Designing a minibinder for a cyanobacterial DUF86 protein

The target is a DUF86 domain-containing protein from Cyanophyceae.

Target sequence: MTKRSLLEYLDDILETIADIETFTDAVDFNQFQQNREKVLAVIKSIEILGEAVKKIPDEIREKHPQISWRSIAGMRDI

Starting binder: MSIEEEIIVIIQSLLIFNDFFADPLEAIVDDDDDDDSEEDLRELFDELEGNNFFEDLKRLIRAVLDEDDDDD

Backbone model:
């Protein structure tokens, strides 16, 4: 996978995140829950994020196994 | 931090996010004669609204894209 292809994936990921925020913006939970179309769109967008991650070459992930875990643990505690 | 390292952090953040919500999301989508899907959906919505995960991730992604795309 080329560097250019990785940047395209990141751009797609950024756009998908923006979509999720748009679908949840300016509504409370009751409004969100009642709009089945928005609910499904959010769920699909999250699935798209997961698929985009799987396209990243395994070779890059294997080169940096420790760095990612420390950053993620700091941002999101399990 | 090199651009590859920043990309790896982004990927790992998304893997944890996806792994954390994958099972509840599939239950909500599957068919929905579910007893607890409302509570799962509320937890998803509250997590999307109330945490900094997407904000931090967007900032990292934009920084990476901006570093390579600053000749415009």
């Amino acid at each position: 996978m080329t560097k250019r292809s990785l940047l395209e994936y990141l751009d797609d990921i950024l756009e998908t995140i923006a979509d999720i925020e748009t679908f949840t913006d300016a509504v409370d939970f009751n409004q969100f829950q009642q709009n089945r179309e928005k609910v499904l769109a959010v769920i699909k967008s999250i699935e798209i994020l997961g698929e985009a991650v799987k396209k990243i070459p395994d070779e890059i992930r294997e080169k940096h196994p420790q760095i990612s875990w420390r950053s993620i643990a700091g941002m999101r505690d399990i | 931090m090199s651009i590859e390292e920043e990309i790896i952090v982004i990927i790992q953040s998304l893997l944890i996010f996806n792994d954390f919500f994958a099972d509840p999301l599939e239950a909500i989508v599957d068919d929905d004669d579910d007893d607890d899907s409302e509570e799962d959906l509320r937890e998803l919505f509250d997590e999307l609204e109330g945490n900094n995960f997407f904000e931090d991730l967007k900032r990292l992604i934009r920084a990476v894209l901006d570093e390579d795309d600053d000749d415009d």

Every structure and every effect on binding described here comes from computation, with no experiment behind it.

Round 1 makes the binder swaps N18I, L65I and D68V, which together are expected to help. On helix 1, Asn18 lay against target Gly50, whereas Ile18 reaches the hydrophobic Leu49 and Met75. On helix 3, Ile65 keeps target Leu7 and adds Leu10, while Val68 gives up a salt bridge to target Lys3 but still touches Lys3 and Leu7. Better nonpolar coverage may explain the gain, though no single swap can be credited. This variant becomes the running best.

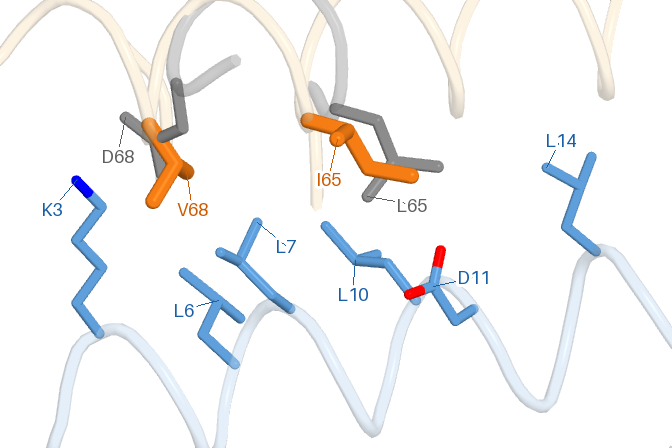
L65I and D68V near target Lys3, Leu7 and Leu10, with old side chains gray, new ones orange and target residues blue. These views use one predicted model apiece and draw its polar contacts as dashes; the description keeps to bonds found in a majority of the models.

Round 2 tries I18F, L41M and R42F, and the result is expected to be a weaker binder. Phe18 adds target Ile46 and Gly50, and on helix 2 Phe42 spreads from target Phe29 to Val27, Asp28 and Phe32. Met41 keeps target Phe32 and gains Val42 but leaves Phe29, Gln33 and Val39. The rings touch more surface, but perhaps fit it less well. The running best stays.

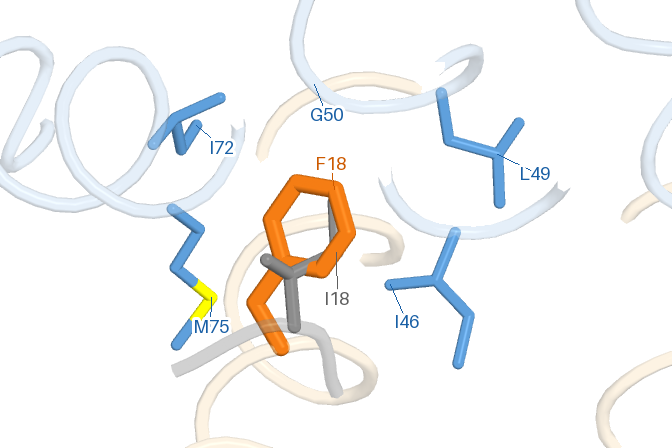
I18F beside target Ile46, Leu49, Gly50 and Met75.

In round 3, F45Y with E55R is predicted to be neutral. Tyr45 retains the ring's contacts with target Val27, Asp28, Phe29 and Phe32, and hydrogen bonds to the Val27 backbone, but loses Thr24. Arg55 removes a negative charge near target Glu21, yet hardly reaches that residue. Both sound favorable, but neither is carried forward.

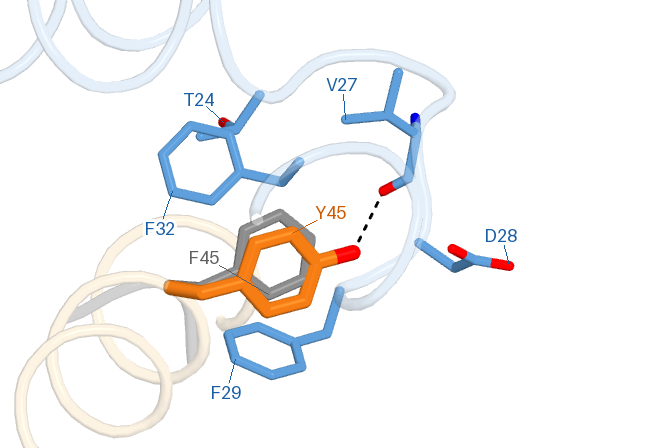
F45Y among target Thr24, Val27, Asp28, Phe29 and Phe32.

Round 4 combines L14A, L41Q and F54H, and the variant is far less likely to bind, by the model. It cannot be placed reliably on the target, so only the old contacts can guide us. Binder Leu14 covered target Ile13, Leu49 and Val53, binder Leu41 sat against target Phe29, Phe32 and Val39, and binder Phe54 met target Ile17 and Ile20. Shrinking these side chains or making them polar probably strips away too much hydrophobic packing. All are discarded.

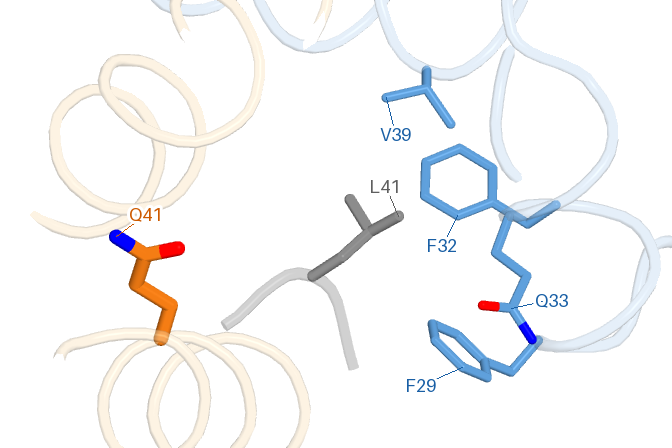
L41Q laid onto the earlier pose, near target Phe29, Phe32, Gln33 and Val39.

The swaps of round 5, I8W and V68W, are expected to hurt badly. Binder Ile8 had nestled against target Ile60, His64 and Ile67, and binder Val68 against target Lys3 and Leu7. The variant has no trustworthy bound structure. Tryptophan may be too bulky for one site or both, and the pair is dropped.

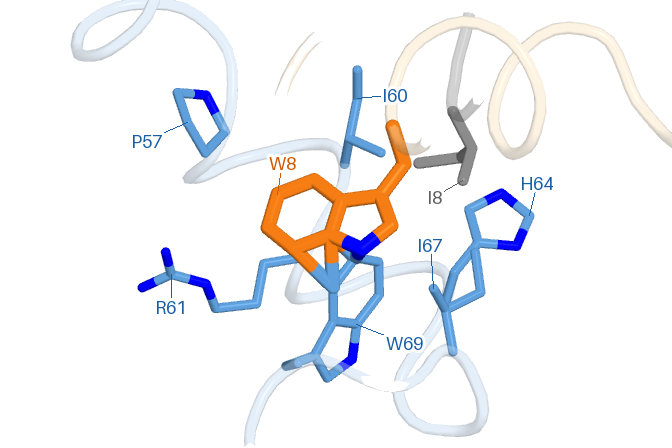
I8W near target Ile60, His64, Ile67 and Trp69.

Round 6 introduces D19E and L44E, a pair predicted to be strongly deleterious. Again the binding mode is uncertain. Binder Asp19 only grazed target Met75, while binder Leu44 rested on target Ile46. Burying a carboxylate beside isoleucine is costly, which makes Glu44 the likelier cause, though it is not tested alone. The running best is unchanged.

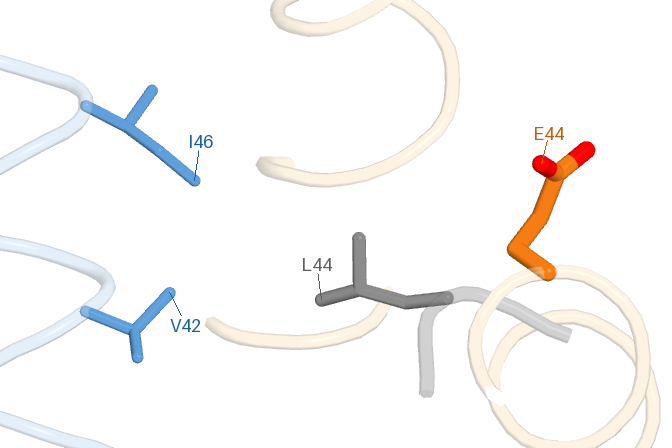
L44E beside target Val42 and Ile46.

With L15I, V29M and L41A, round 7 is about as likely to bind as the running best, by the model. Ile15 adds target Val53 and Trp69 to its Ile72 contact, and Met29 extends from target Ile43 to Val39 and Leu40. Ala41 retains only target Phe29. Gains and losses may cancel, and Leu41 is evidently dispensable in this combination. The swaps are not kept.

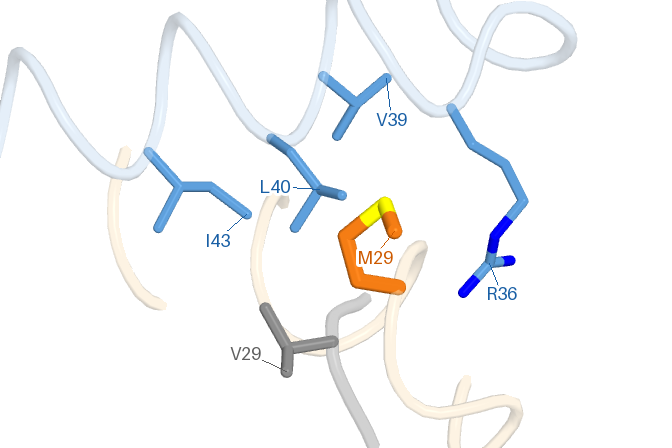
V29M against target Arg36, Val39, Leu40 and Ile43.

Round 8 brings L48Y and E49S, which are expected to make little difference. Binder Leu48 had touched target Ile20 and Thr24, and binder Glu49 brushed target Thr24 and Val27. Neither replacement holds a lasting contact, but binder Phe17 picks up target Ile20, possibly compensating. The running best stands.

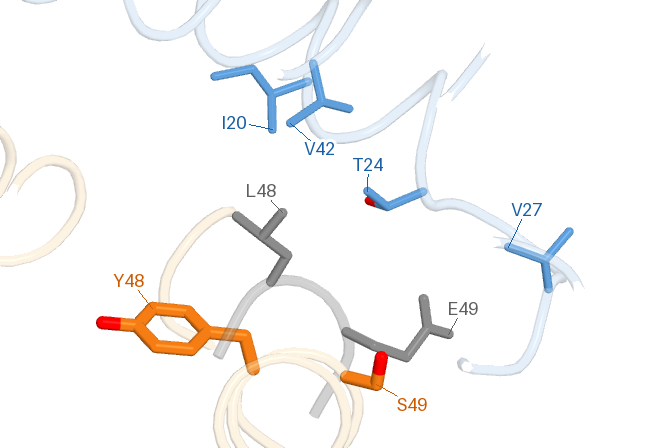
L48Y and E49S near target Ile20, Thr24 and Val27.

Round 9 pairs L14F with L44Q, and a much weaker binder is expected. No reliable complex emerges. A ring at binder position 14 may crowd target Ile13, Leu49 and Val53, while Gln44 takes a nonpolar partner away from target Ile46. Either could be responsible, and both are rejected.

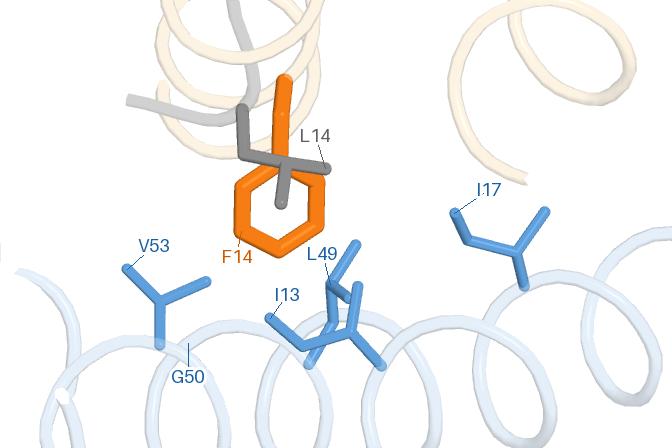
L14F laid onto the earlier pose, near target Ile13, Leu49 and Val53.

For round 10, R42H, F45L and F54L are predicted to be highly deleterious, and the binder's placement is again in doubt. Binder Arg42 and Phe45 both leaned on target Phe29, with Phe45 also spanning target Thr24, Val27, Asp28 and Phe32. Binder Phe54 covered target Ile17 and Ile20. Leucine is hydrophobic too, but may be too small to replace these rings. None of the swaps is retained.

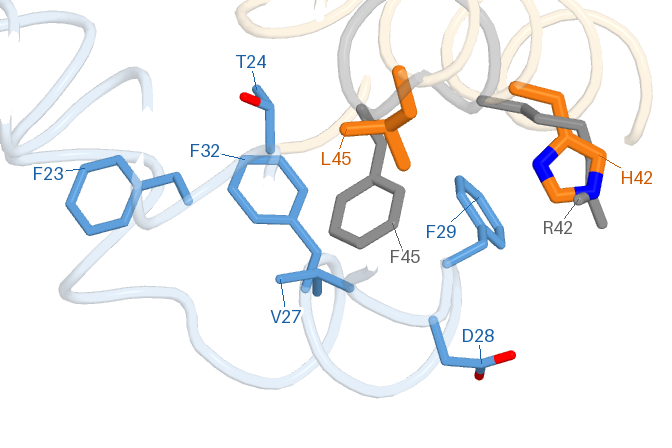
F45L and R42H near target Val27, Asp28, Phe29 and Phe32.

Round 11 alters helix 3 with I61L, V64M and I65R, which are expected to hurt. Leu61 trades target Leu10 for Ile13 while keeping target Leu14, and Met64 stays on target Leu10. Arg65 forms a salt bridge with target Asp11 but abandons Leu7 and Leu10. An exposed ion pair may be poor payment for hydrophobic packing. The round 1 design remains the running best.

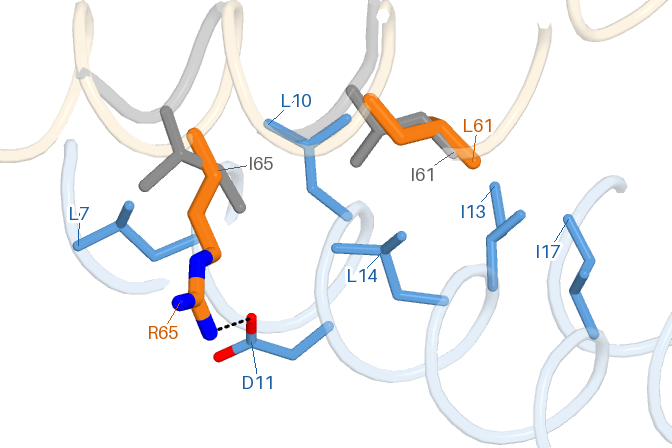
I61L and I65R near target Leu7, Leu10, Asp11, Ile13 and Leu14.

In round 12, L14I and L15V yield what is expected to be a stronger binder. Binder Ile14 keeps target Leu49 and Val53 but lets go of Ile13. Val15 holds target Ile72 and adds Met75, and binder Glu4 gains a hydrogen bond to target His64. Compact, beta-branched side chains may let helix 1 settle more snugly. This is the new running best.

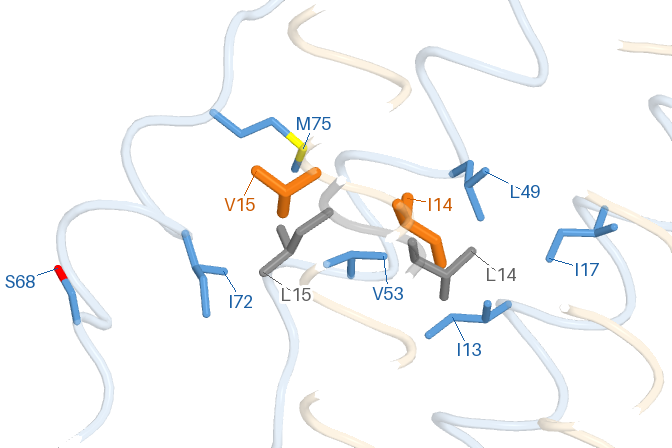
L14I and L15V near target Leu49, Val53, Ile72 and Met75.

Round 13 tests V15I and I65A, and the variant is less likely to bind, by the model. Ile15 keeps target Ile72 but loses Met75, and binder Asp19 loses its hold on target Arg76. Ala65 is too short to do more than skim target Leu10. Either swap could account for the decline, and neither is kept.

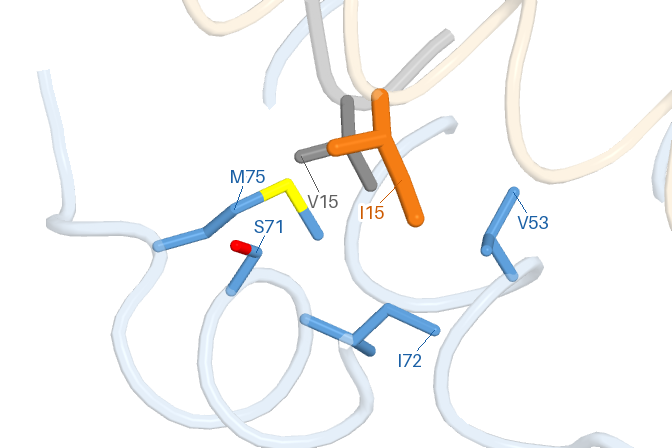
V15I beside target Ile72 and Met75.

E5P and L25H, in round 14, are expected to hurt severely. Binder Glu5 had scarcely touched target His64, and Pro5 makes no stable contact, though proline could disturb the start of helix 1. Binder Leu25 lay among target Ile43, Ile46 and Ile78, whereas His25 reaches only Ile43. A polar ring probably suits this isoleucine cluster poorly. The running best stays.

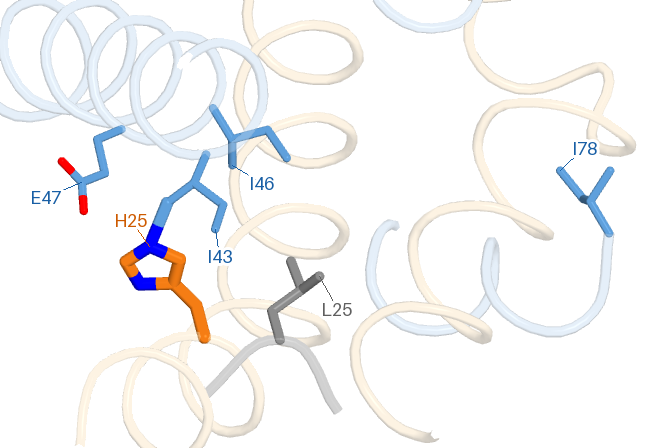
L25H near target Ile43, Ile46 and Ile78.

Round 15 makes E38L and I65S, which are predicted to be deleterious. Binder Glu38 lay along target Phe29 and Gln33, but Leu38, although more hydrophobic, only grazes Phe29. Ser65 largely loses target Leu10. This fits the arginine and alanine variants in suggesting that position 65 prefers a sizeable nonpolar side chain, although each had accompanying swaps. The pair is set aside.

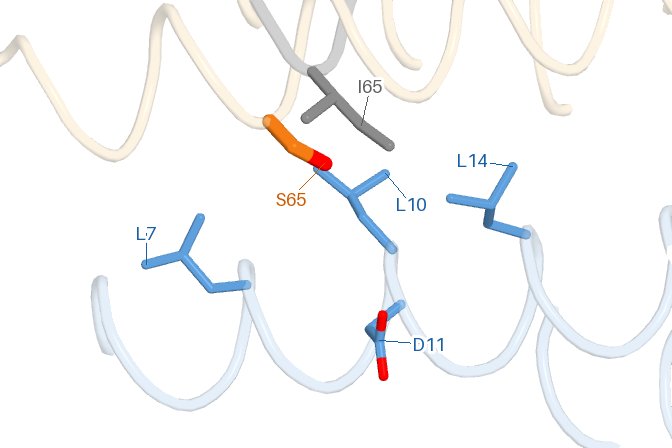
I65S near target Leu7, Leu10 and Leu14.

Round 16 applies D19G and L44A, and the design is expected to be a weaker binder. In the running best, binder Asp19 touches target Met75 and hydrogen bonds to the backbone of Arg76. Gly19 does neither, and glycine also tends to destabilize helices. Ala44 no longer reaches target Ile46. Both losses may contribute, and the swaps go no further.

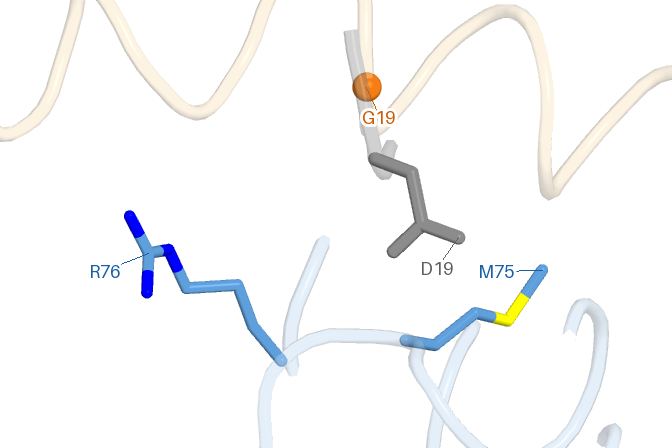
D19G beside target Met75 and Arg76.

Round 17 tries D31E and E55Q, with no real change expected in binding. In the binder's loop, Glu31 preserves the salt bridge that Asp31 made with target Arg36. Gln55, like Glu55, makes only glancing contact with target Glu21. The chemistry at the interface is much the same, and the running best is retained.

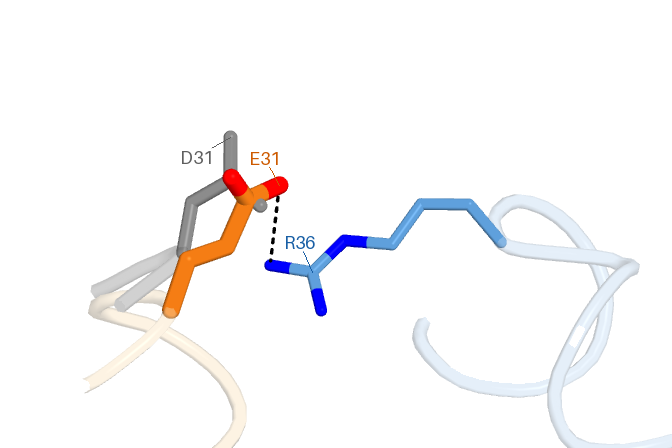
D31E beside target Arg36.

Round 18 combines I61L and D71S, which are predicted to be beneficial. Binder Ile61 had come to touch only target Leu14, whereas Leu61 spans target Leu10, Ile13 and Leu14. Ser71, in the tail, just brushes target Lys3, where Asp71 had no steady partner. Broader packing by Leu61 is a plausible cause. The same swap was part of round 11, so its companions or the surrounding design seem to matter. This variant becomes the running best.

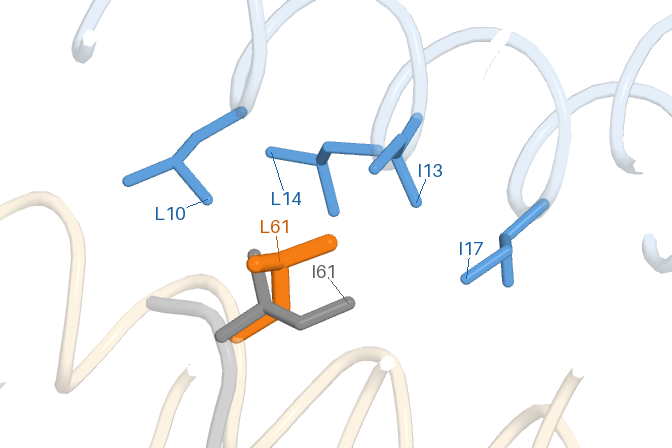
I61L against target Leu10, Ile13 and Leu14.

In round 19, E26R and E49M leave the design much less likely to bind, by the model. Binder Glu26 had formed a salt bridge with target Arg76. Arg26 pairs with target Glu47 instead, and binder Asp19 loses its hydrogen bond to Arg76. Met49 cannot keep the hydrogen bond that binder Glu49 made to target Thr24. Disrupted polar contacts may explain the drop, and both swaps are rejected.

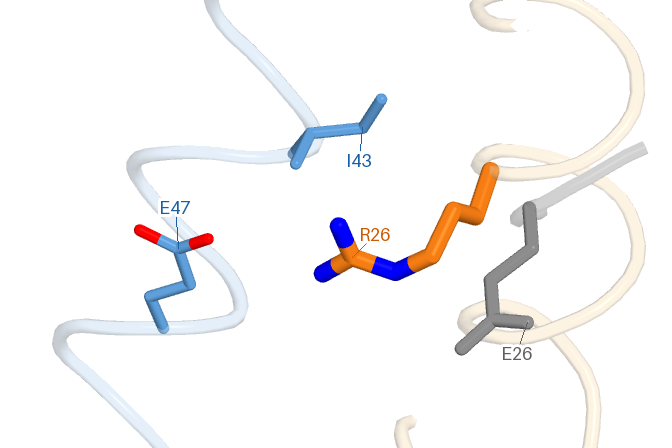
E26R near target Ile43 and Glu47, with the old binder laid onto the new pose.

The best design overall comes from round 18 and carries L14I, L15V, N18I, I61L, L65I, D68V and D71S. It is expected to be a much stronger binder than the starting design, and its interface is predicted with confidence.

Final binder: MSIEEEIIVIIQSIVIFIDFFADPLEAIVDDDDDDDSEEDLRELFDELEGNNFFEDLKRLLRAVIDEVDDSD

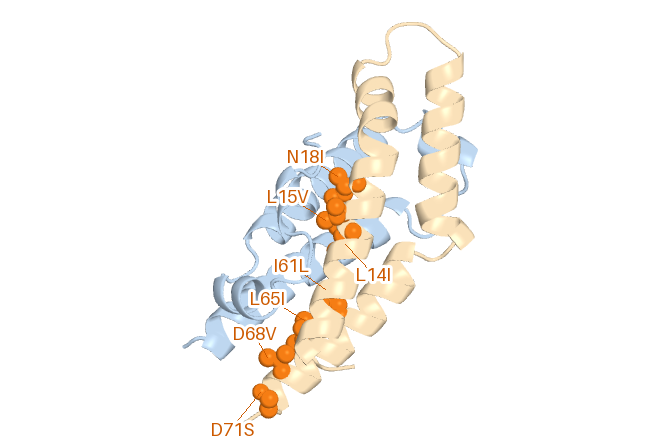
The final complex, with the target pale blue, the binder pale orange and the changed side chains as orange spheres.

For this target, the predictions favor broad hydrophobic coverage by side chains of well-matched size, bearing in mind that swaps were always judged in groups. On binder helix 1, they favor Ile8 against target Ile60 and Ile67, Ile11 and Ile14 against target Val53, Val15 and Ile18 against target Met75, and Leu25 in the target's isoleucine cluster. On helix 2, they favor an aromatic ring at position 45 over target Phe29 and Phe32, with leucine retained at 44. On helix 3, Phe54 covers target Ile17 and Ile20, while the aliphatic Leu61, Ile65 and Val68 follow the target's strip of Leu6, Leu7, Leu10 and Leu14.

Around this core, the predictions favor acidic binder residues at 19, 23 and 26 facing target Arg76, and keeping the bridge from binder Lys58 to target Glu21. Binder positions 31, 48 and 55 appear more tolerant. The changes to avoid are those found in variants predicted to bind more weakly: bulky rings at 8, 14, 18 or 68, small or polar residues at 14, 44 or 65, histidine at 25, loss of the rings at 45 and 54, and a reversed charge at 26.